Client: How does a nanobody grip a surface where acidic side chains, an arginine and greasy patches lie side by side? My target is the bacterial sulfurtransferase TusA.

Target sequence: MSVFDPAAPVYDLEVDASGLSCPLPILRAKKALAQIESGQVLRVITTDAKAERDFQAFAAQSGNALLAQVSQQGSVVHYLRRR

Starting nanobody: QVQLVESGGGSVQAGGSLRLSCAASGYSYSIGTAGWFRQAPGKEREGVAALEATDGITYYADSVKGRFTVSLDNAKNTVYLQMNSLKPEDTALYYCAALMTRELPGAYRVVGEYWGQGTQVTVSA

Predicted complex (target, then binder):
């Protein structure tokens, strides 16, 4: 349960993938998901314009739940719950 | 081991300003996410403002948006809440909370969620 903001889930692990281009943010996220348990949450920071769509496709294909994508100037943050 | 200490509370007239500080101490842990919460007597605790340290993304409750600003000084491991245009409705016990992190190769692991003891803010008409 998030105590900070209902739209921004509490996370267990964070990866800063800013400055990385496709497919590197996805590869970093895959590696990081292996480091957490089922049901735990990964927060991934990206700046690549394609990342929003890439993470949507990745979540759909892998079975990891895409809980939220939070956009701010120049970046998108993806919250993934490990299957 | 980690301790959050709030300061800066007090009494002020409506329209005034206060700045709250929340200093995190402990070993090599850093703030990952930090937030301010408040609870008035007889009411449920509510989130006021929060900040993600790595990317600077902030969140505000609608009732304080435009009046309150959350910020972080990474060097001091201290989060602040600047409260302007205070109203009697802002009277509450204000708490700091933080998700603390440990750096790993290529990642930051959340090591725990911590809460301060609270600092009283009283706004008189």
């Amino acid at each position: 349960m998030s105590v900070f903001d209902p739209a921004a889930p509490v996370y267990d692990l964070e990866v800063d993938a800013s400055g990385l281009s496709c497919p590197l943010p996805i590869l970093r996220a895959k590696k990081a998901l292996a480091q957490i348990e089922s049901g735990q949450v990964l927060r991934v920071i990206t700046t690549d314009a394609k990342a929003e769509r890439d993470f949507q496709a990745f979540a759909a294909q892998s079975g990891n739940a895409l809980l939220a994508q939070v956009s701010q100037q120049g970046s998108v943050v993806h919250y993934l719950r490990r299957r | 081991q980690v301790q959050l200490v709030e300061s800066g509370g007090g009494s002020v007239q409506a329209g005034g300003s206060l700045r709250l500080s929340c200093a995190a101490s402990g070993y090599s842990y850093s703030i990952g996410t930090a937030g301010w919460f408040r609870q008035a007597p007889g009411k449920e605790r509510e989130g006021v403002a929060a900040l993600e340290a790595t990317d600077g993304i902030t969140y505000y409750a609608d009732s304080v948006k435009g009046r309150f600003t959350v910020s972080l000084d990474n060097a001091k491991n201290t989060v602040y809440l600047q409260m302007n245009s205070l109203k009697p409705e802002d009277t509450a016990l204000y708490y700091c909370a933080a998700l603390m992190t440990r750096e790993l190769p290529g990642a930051y692991r959340v090591v725990g969620e911590y809460w301060g003891q609270g600092t009283q803010v009283t706004v008189s008409a």

Consultant: It has to cover the hydrophobic groups while leaving nearby charges a partner or access to water. The structures and binding effects discussed here are all predictions from computer-built interfaces, not measurements. Numbering runs sequentially along each chain, with no antibody scheme.

At the start, the binder's CDR3 pairs its backbone with target Asp12 and Glu14. CDR2 faces target Arg43, Ile45 and Gln72, while binder Thr33, Phe37 and several neighbours gather around target Phe4. Each step makes substitutions in the template, meaning the best design so far, and is judged against it.

Client: What does Ile57Thr do in CDR2?

Consultant: The modelled interface deteriorates sharply. Binder Ile57 rests against target Gln72, and with the smaller, more polar threonine no reliable binding arrangement emerges. That small contact hardly explains so large an effect. The starting design remains the template.

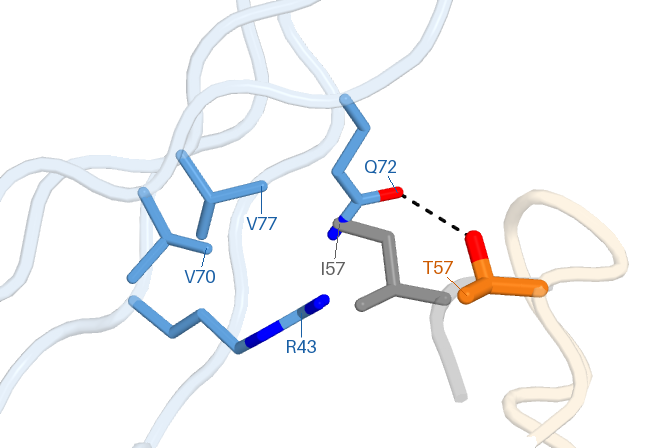
Ile57Thr near target Arg43, Val70, Gln72 and Val77, with the old side chain gray, the new one orange and target residues blue. The close-ups each come from a single predicted structure, whose polar contacts are dashed; some don't hold up in repeat predictions, and the text doesn't count them.

Client: What about Ala34Ile and Gly35Tyr in CDR1, with Asp55Tyr in CDR2?

Consultant: Predicted affinity decreases steeply, and the complex has no dependable structure. Binder Ala34 and Gly35 only graze target Phe4, while Asp55 forms a salt bridge with target Arg43 and touches Ile45. All three positions gain bulk, so crowding is plausible, but I cannot single one out. None is kept.

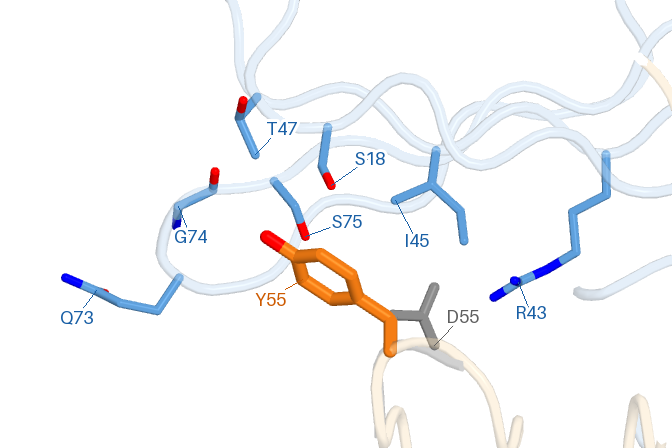
Asp55Tyr, overlaid on the earlier pose, near target Arg43, Ile45 and Ser75.

Client: And Ala107Lys with Val110Phe, in CDR3?

Consultant: That pair underperforms badly in silico, with no convincing placement on the target. In the template, Ala107 sits against target Leu13, and Val110 lies on target Tyr11 and Asp12, hydrogen bonding backbone to backbone with the latter. Larger side chains may disturb that close pairing. Both are dropped.

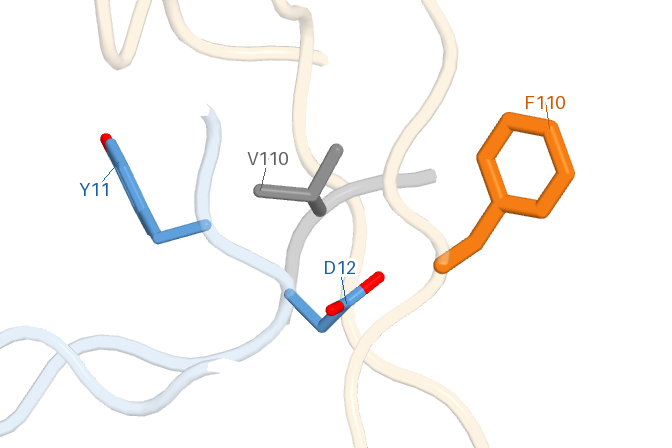
Val110Phe, overlaid on the earlier pose, beside target Tyr11 and Asp12.

Client: Suppose position 107 changes alone, as Ala107Gly?

Consultant: This is predicted to diminish binding greatly, and the docking becomes uncertain. Glycine lacks the methyl group that meets target Leu13 and also makes the backbone more flexible. Either could loosen CDR3, so alanine stays.

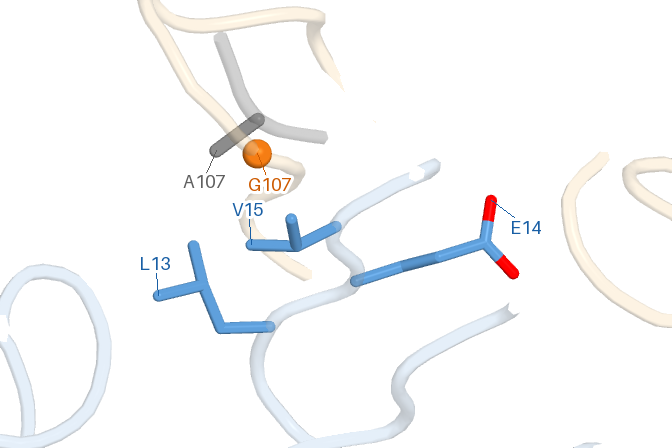
Ala107Gly, overlaid on the earlier pose, beside target Leu13, Glu14 and Val15.

Client: How do Gly32Arg in CDR1 and Asp55Leu in CDR2 fare?

Consultant: The modelled interface improves, and both enter the template. Gly32 only brushes target Tyr11, whereas Arg32 forms a salt bridge with target Glu14. Leu55 gives up the aspartate's bridge to target Arg43 but lies against Ile45 and Gln72.

Elsewhere, binder Glu113 meets target Phe4, Ala50 and Leu99 leave it, and Thr33 loses its hydrogen bond to target Tyr11. The new charge pair and the hydrophobic cover could each help, and this step cannot separate them.

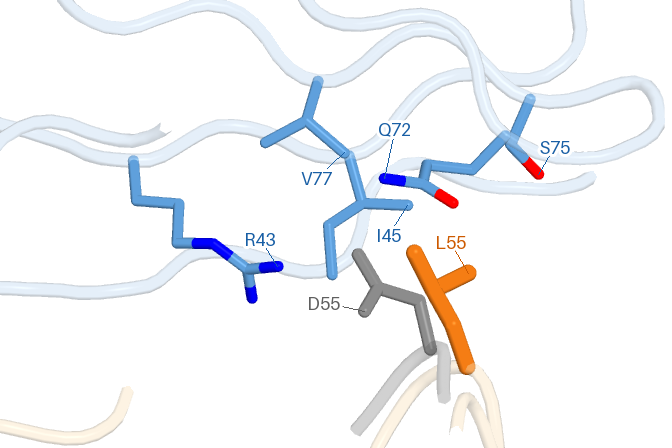
Asp55Leu among target Arg43, Ile45, Gln72, Ser75 and Val77.

Client: What happens with Thr33Arg in CDR1?

Consultant: Predicted affinity is essentially unchanged. Arginine keeps threonine's contact with target Phe4 but brings a positive charge close to target Arg43. Meanwhile, binder Glu113 gains a hydrogen bond to target Ser2, and Ile57 reaches target Gln73. These may offset the repulsion. The template keeps Thr33.

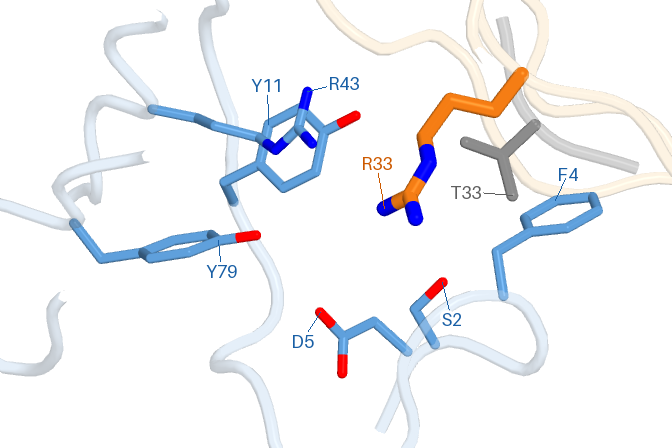
Thr33Arg with target Ser2, Phe4, Tyr11 and Arg43.

Client: And Glu52Asp, in CDR2?

Consultant: It outperforms the template in silico and is carried forward. Glu52 bridges to target Arg43 but also sits near the negative charge of target Glu14. Aspartate, one methylene shorter, keeps the bridge without that close approach, though it packs less against the arginine. Binder Thr54 also settles against target Glu14, and Leu55 reaches target Val77. I infer that the shorter acid keeps the attraction while easing the repulsion.

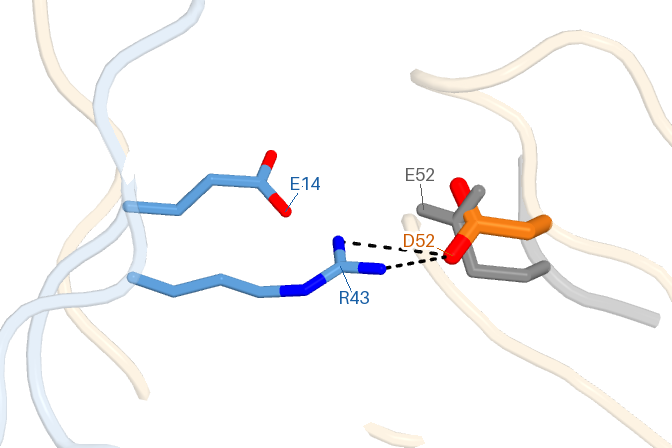
Glu52Asp with target Glu14 and Arg43.

Client: What do Ala107Gly and Arg109Glu do together in CDR3?

Consultant: Predicted affinity decreases, so neither is adopted. Ala107 and Arg109 both lean on target Leu13, and Arg109 now also hydrogen bonds to the backbone of target Gln35. Their replacements only skim the surface, and glutamate cannot donate that bond. The lost contacts probably matter, although it is unclear why this pair costs less than Ala107Gly does alone in the starting design.

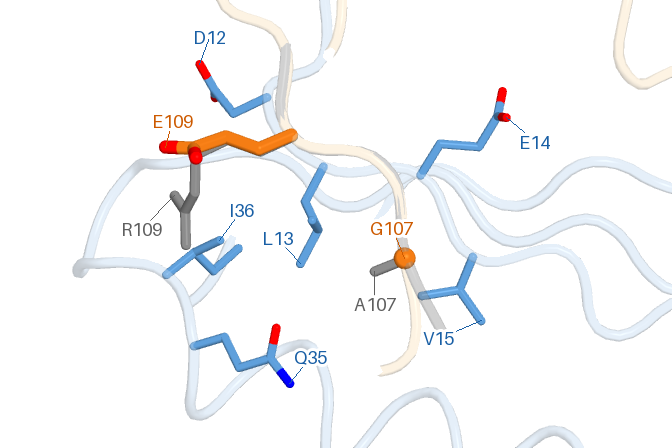
Arg109Glu and Ala107Gly near target Asp12, Leu13, Glu14 and Gln35.

Client: How about Gly35Val, Tyr59Asn and Arg109Lys, one in each CDR?

Consultant: Here the modelled interface deteriorates severely. Val35 gains a contact with target Val3, and binder Ala50 regains target Phe4, but Phe37 and Ala97 lose that ring. Asn59 lacks the hydrogen bond that Tyr59 makes to target Gln72 in this template. Lys109 retains the positive charge, yet keeps neither the Leu13 packing nor the bond to Gln35 on the target. Any of these losses could contribute, and the template stands.

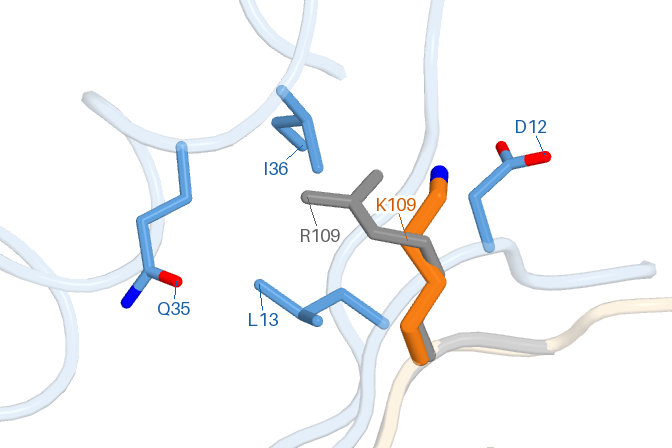
Arg109Lys near target Asp12, Leu13, Gln35 and Ile36.

Client: What comes of Arg32Ala in CDR1, with Tyr108Phe and Glu113Thr in CDR3?

Consultant: The combination is predicted to boost binding, and all three join the template. Ala32 gives up the salt bridge to target Glu14 and scarcely reaches Tyr11, so that bridge appears dispensable. Phe108 keeps the backbone hydrogen bond to target Glu14, which needs no side-chain hydroxyl. Thr113 sits against target Phe4, which Glu113 has by now drifted away from. An uncharged neighbour may suit that ring, but the credit belongs to the set.

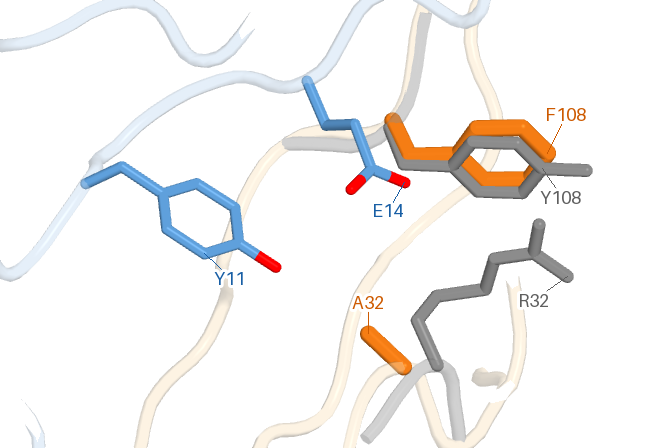
Tyr108Phe and Arg32Ala with target Tyr11 and Glu14.

Client: What if Leu55Asp and Phe108Tyr restore those two starting residues?

Consultant: Predicted affinity decreases drastically, and no trustworthy complex forms. The template's Leu55 covers target Ile45, Gln72 and Val77, a largely nonpolar patch where a carboxylate may be unwelcome. Tyrosine should still be capable of the backbone bond to target Glu14, so I suspect position 55, though this pair cannot establish that. Both are discarded.

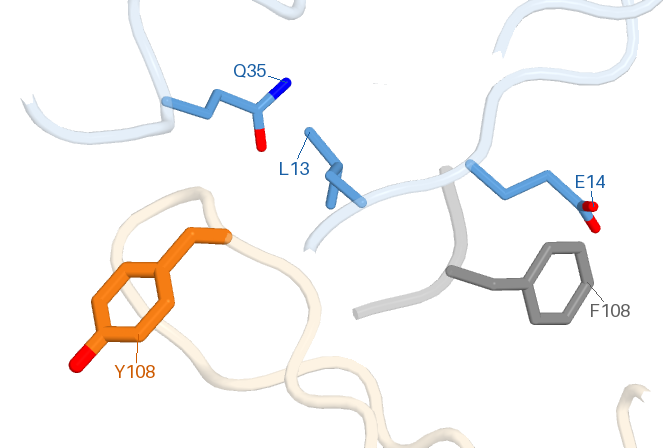
Phe108Tyr, overlaid on the earlier pose, near target Leu13, Glu14 and Gln35.

Client: And Tyr59Ala, in CDR2?

Consultant: It underperforms in silico. Alanine cannot hydrogen bond to target Gln72 and makes only glancing contact with the target's N-terminus. Binder Leu55 also loses Gln72, while Phe37 and Thr113 trade target Phe4 for Pro6. The tyrosine seems to help hold the wider interface in register, and it stays.

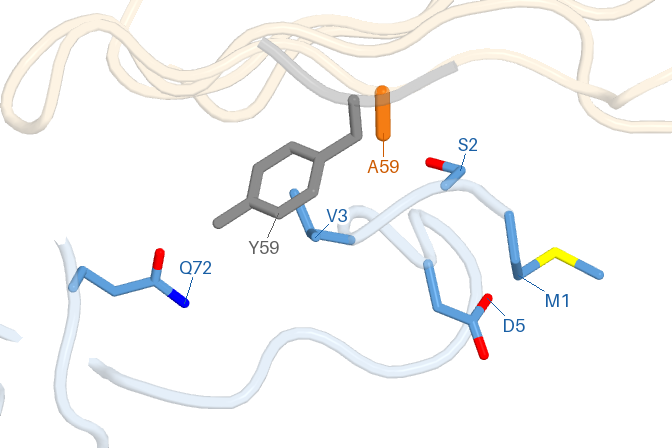
Tyr59Ala with target Met1, Ser2, Val3, Asp5 and Gln72.

Client: What does Ile57Thr do on the present template?

Consultant: In silico it performs about the same, so Ile57 is retained. Threonine touches target Gln73 where isoleucine touches Gln72. The same substitution is very costly in the starting design, so its effect depends on context. Perhaps the remodelled interface relies less on this contact.

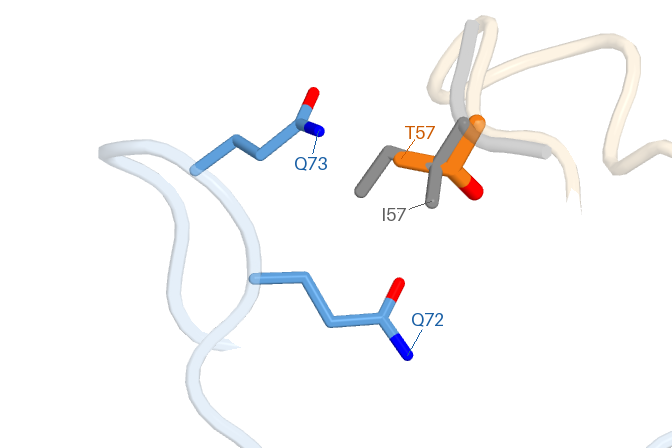
Ile57Thr beside target Gln72 and Gln73.

Client: How does Leu55Asp fare alongside Thr113Glu?

Consultant: The pair is predicted to diminish binding heavily, leaving the nanobody without a well-defined position. Both substitutions put a charge where the template meets hydrophobic target groups: Ile45 and Val77 for Leu55, and Phe4 for Thr113. Shedding water from those acids could be costly. Neither goes forward.

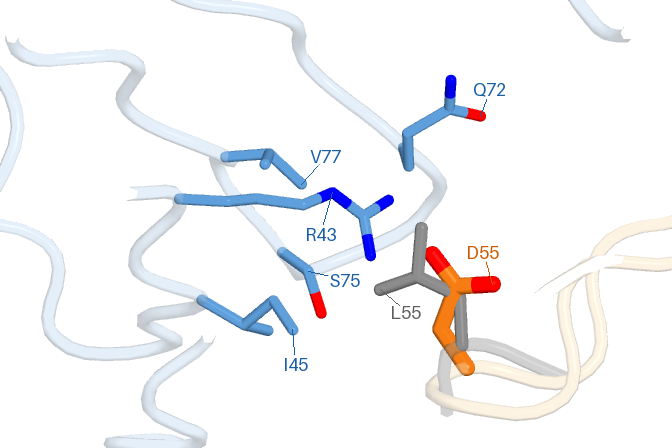
Leu55Asp, overlaid on the earlier pose, among target Arg43, Ile45, Gln72 and Val77.

Client: What about Thr33Arg, Asp52Glu and Thr113Glu?

Consultant: The modelled interface deteriorates, and the template is unchanged. Positions 33 and 113 still touch target Phe4, and there are new hydrogen bonds, from Arg33 to target Tyr79 and from Tyr59 to target Asp5. But Arg33 approaches target Arg43, and Glu52, though still bridged to that arginine, again lies near target Glu14. Binder Thr54 and Leu55 lose the packing gained with Asp52. Since Thr33Arg alone makes little difference earlier, Glu52 is a reasonable suspect, though it is not isolated here.

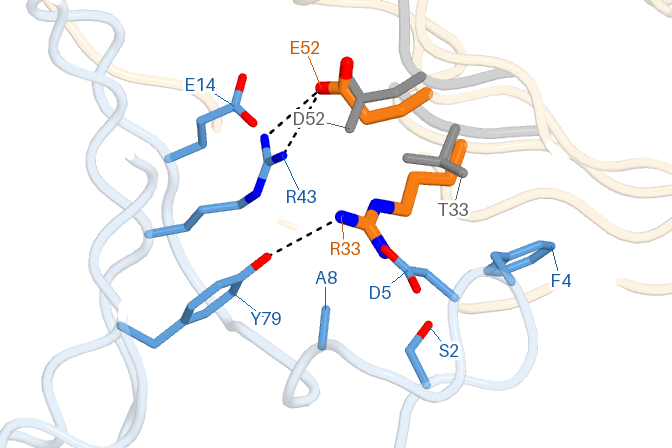
Thr33Arg and Asp52Glu with target Phe4, Glu14, Arg43 and Tyr79.

Client: And Ala34Met, Phe108Trp and Thr113Trp?

Consultant: These underperform by a wide margin in silico. Trp108 keeps the backbone bond and adds packing on target Glu14 and Asp16, but neither Met34 nor Trp113 finds a stable contact. The nanobody shifts, taking Tyr59 to target Ala7 and Pro9. Positions 33 and 113 lose target Phe4, and Thr54 loses its hold on target Glu14. The added bulk may not fit the earlier arrangement, and all three are rejected.

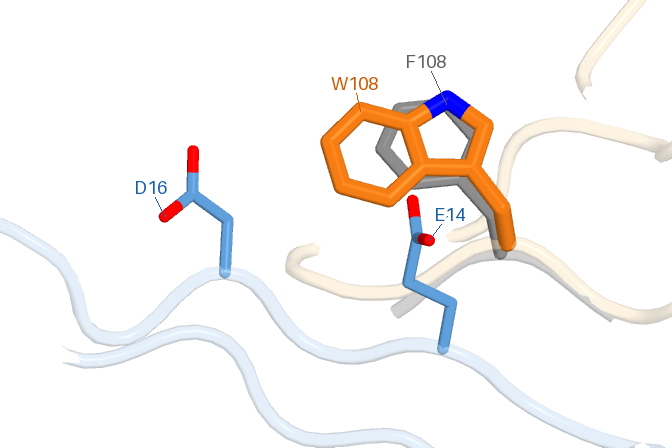
Phe108Trp beside target Glu14 and Asp16.

Client: What is the effect of Gly35Ile, Leu55Met and Arg109His?

Consultant: Predicted affinity decreases markedly, with no credible binding geometry. Ile35 adds bulk near target Phe4, Met55 replaces the branched side chain on target Ile45 and Val77, and His109 may be too short to reach the backbone of target Gln35. Their shares are unknown, and none is kept.

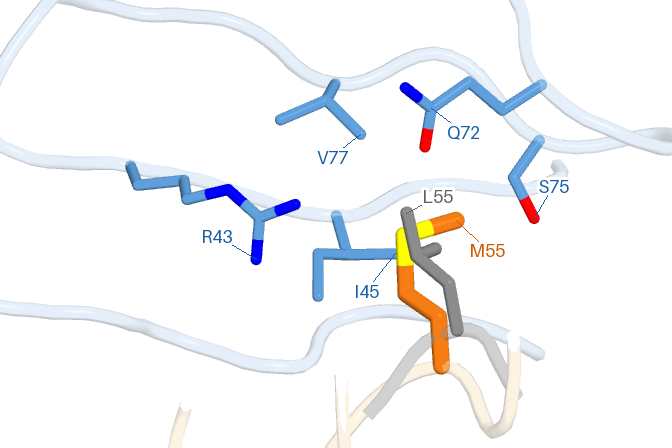
Leu55Met near target Arg43, Ile45, Gln72 and Val77.

Client: What about Leu55Asp by itself?

Consultant: Alone, it is predicted to diminish binding strongly, and the docked structure is again unreliable. Losing leucine's cover over target Ile45, Gln72 and Val77 is the likely cause, and this substitution could account for both earlier pairs containing it. The starting design does accommodate Asp55, bridged to target Arg43, so an acid can sit here in another context. Leu55 stays.

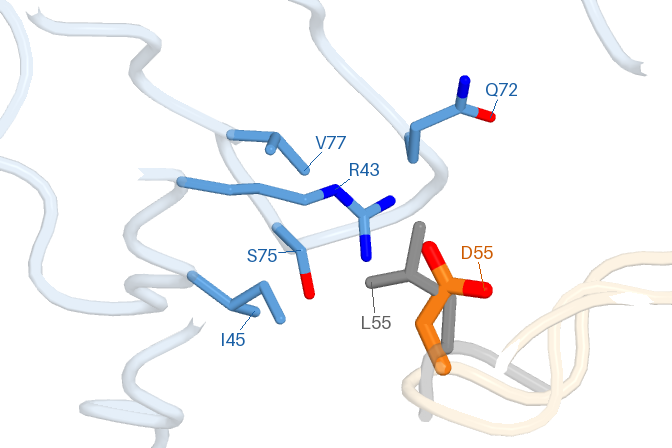
Leu55Asp, overlaid on the earlier pose, near target Arg43, Ile45, Ser75 and Val77.

Client: And Leu104Pro, Gly106Leu and Arg109Lys, all in CDR3?

Consultant: The modelled interface deteriorates greatly, with no clear bound arrangement, so the template holds. Leu104 lies at the fringe of target Leu13 and Gln35, and Gly106 at the fringe of Glu14 and Val15. Adding proline and removing glycine both restrict the backbone and could reshape the loop. Losing Arg109's contacts with target Leu13 and Gln35 may also contribute.

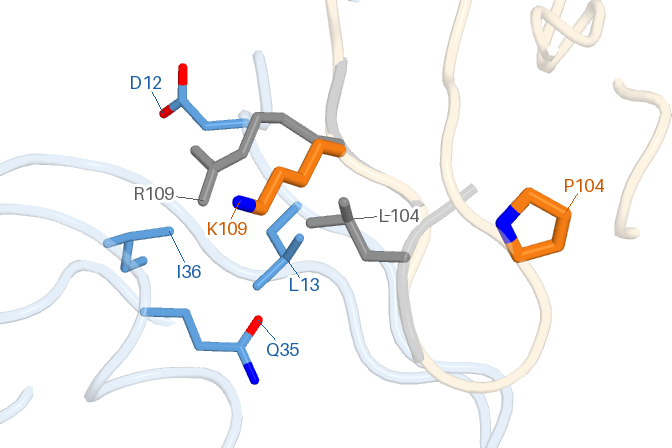
Arg109Lys and Leu104Pro near target Asp12, Leu13, Gln35 and Ile36.

Client: Which design is best overall?

Consultant: The one carrying Gly32Ala, Glu52Asp, Asp55Leu, Tyr108Phe and Glu113Thr. It far outperforms the starting nanobody in silico, although confidence in its modelled interface is only moderate.

Final nanobody: QVQLVESGGGSVQAGGSLRLSCAASGYSYSIATAGWFRQAPGKEREGVAALDATLGITYYADSVKGRFTVSLDNAKNTVYLQMNSLKPEDTALYYCAALMTRELPGAFRVVGTYWGQGTQVTVSA

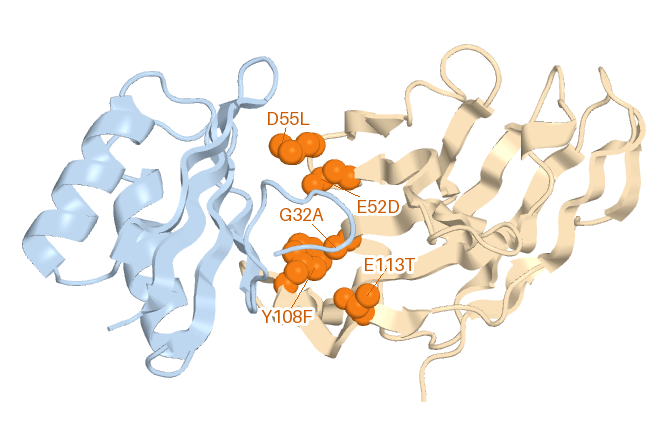
The whole final complex, with the target pale blue, the binder pale orange and side chains that differ from the start as orange spheres.

Client: So what does this target want from a binder?

Consultant: In CDR2, the predictions favor a short acid at 52, which pairs with target Arg43 while staying clear of Glu14, and leucine at 55 over target Ile45 and Val77. These preferences have single substitutions behind them, as does tyrosine at 59, bonded to target Gln72. Thr54 adds a hydrogen bond to target Glu14, and position 57 accepts isoleucine or threonine in the improved design.

In CDR3, they favor preserving the backbone pairing of Phe108 and Val110 with target Glu14 and Asp12, with alanine at 107 against target Leu13. Arginine appears preferred at 109, where it reaches the backbone of target Gln35, although it is only ever replaced in combinations. Target Phe4 is held by the binder's uncharged Thr33, Phe37, Ala97 and Thr113.

The predictions argue against a longer acid at 52, aspartate at 55 in the improved design, glycine at 107 and alanine at 59. More tentatively, they discourage extra bulk at 34, 35, 110 and 113, and changes that constrain the CDR3 backbone.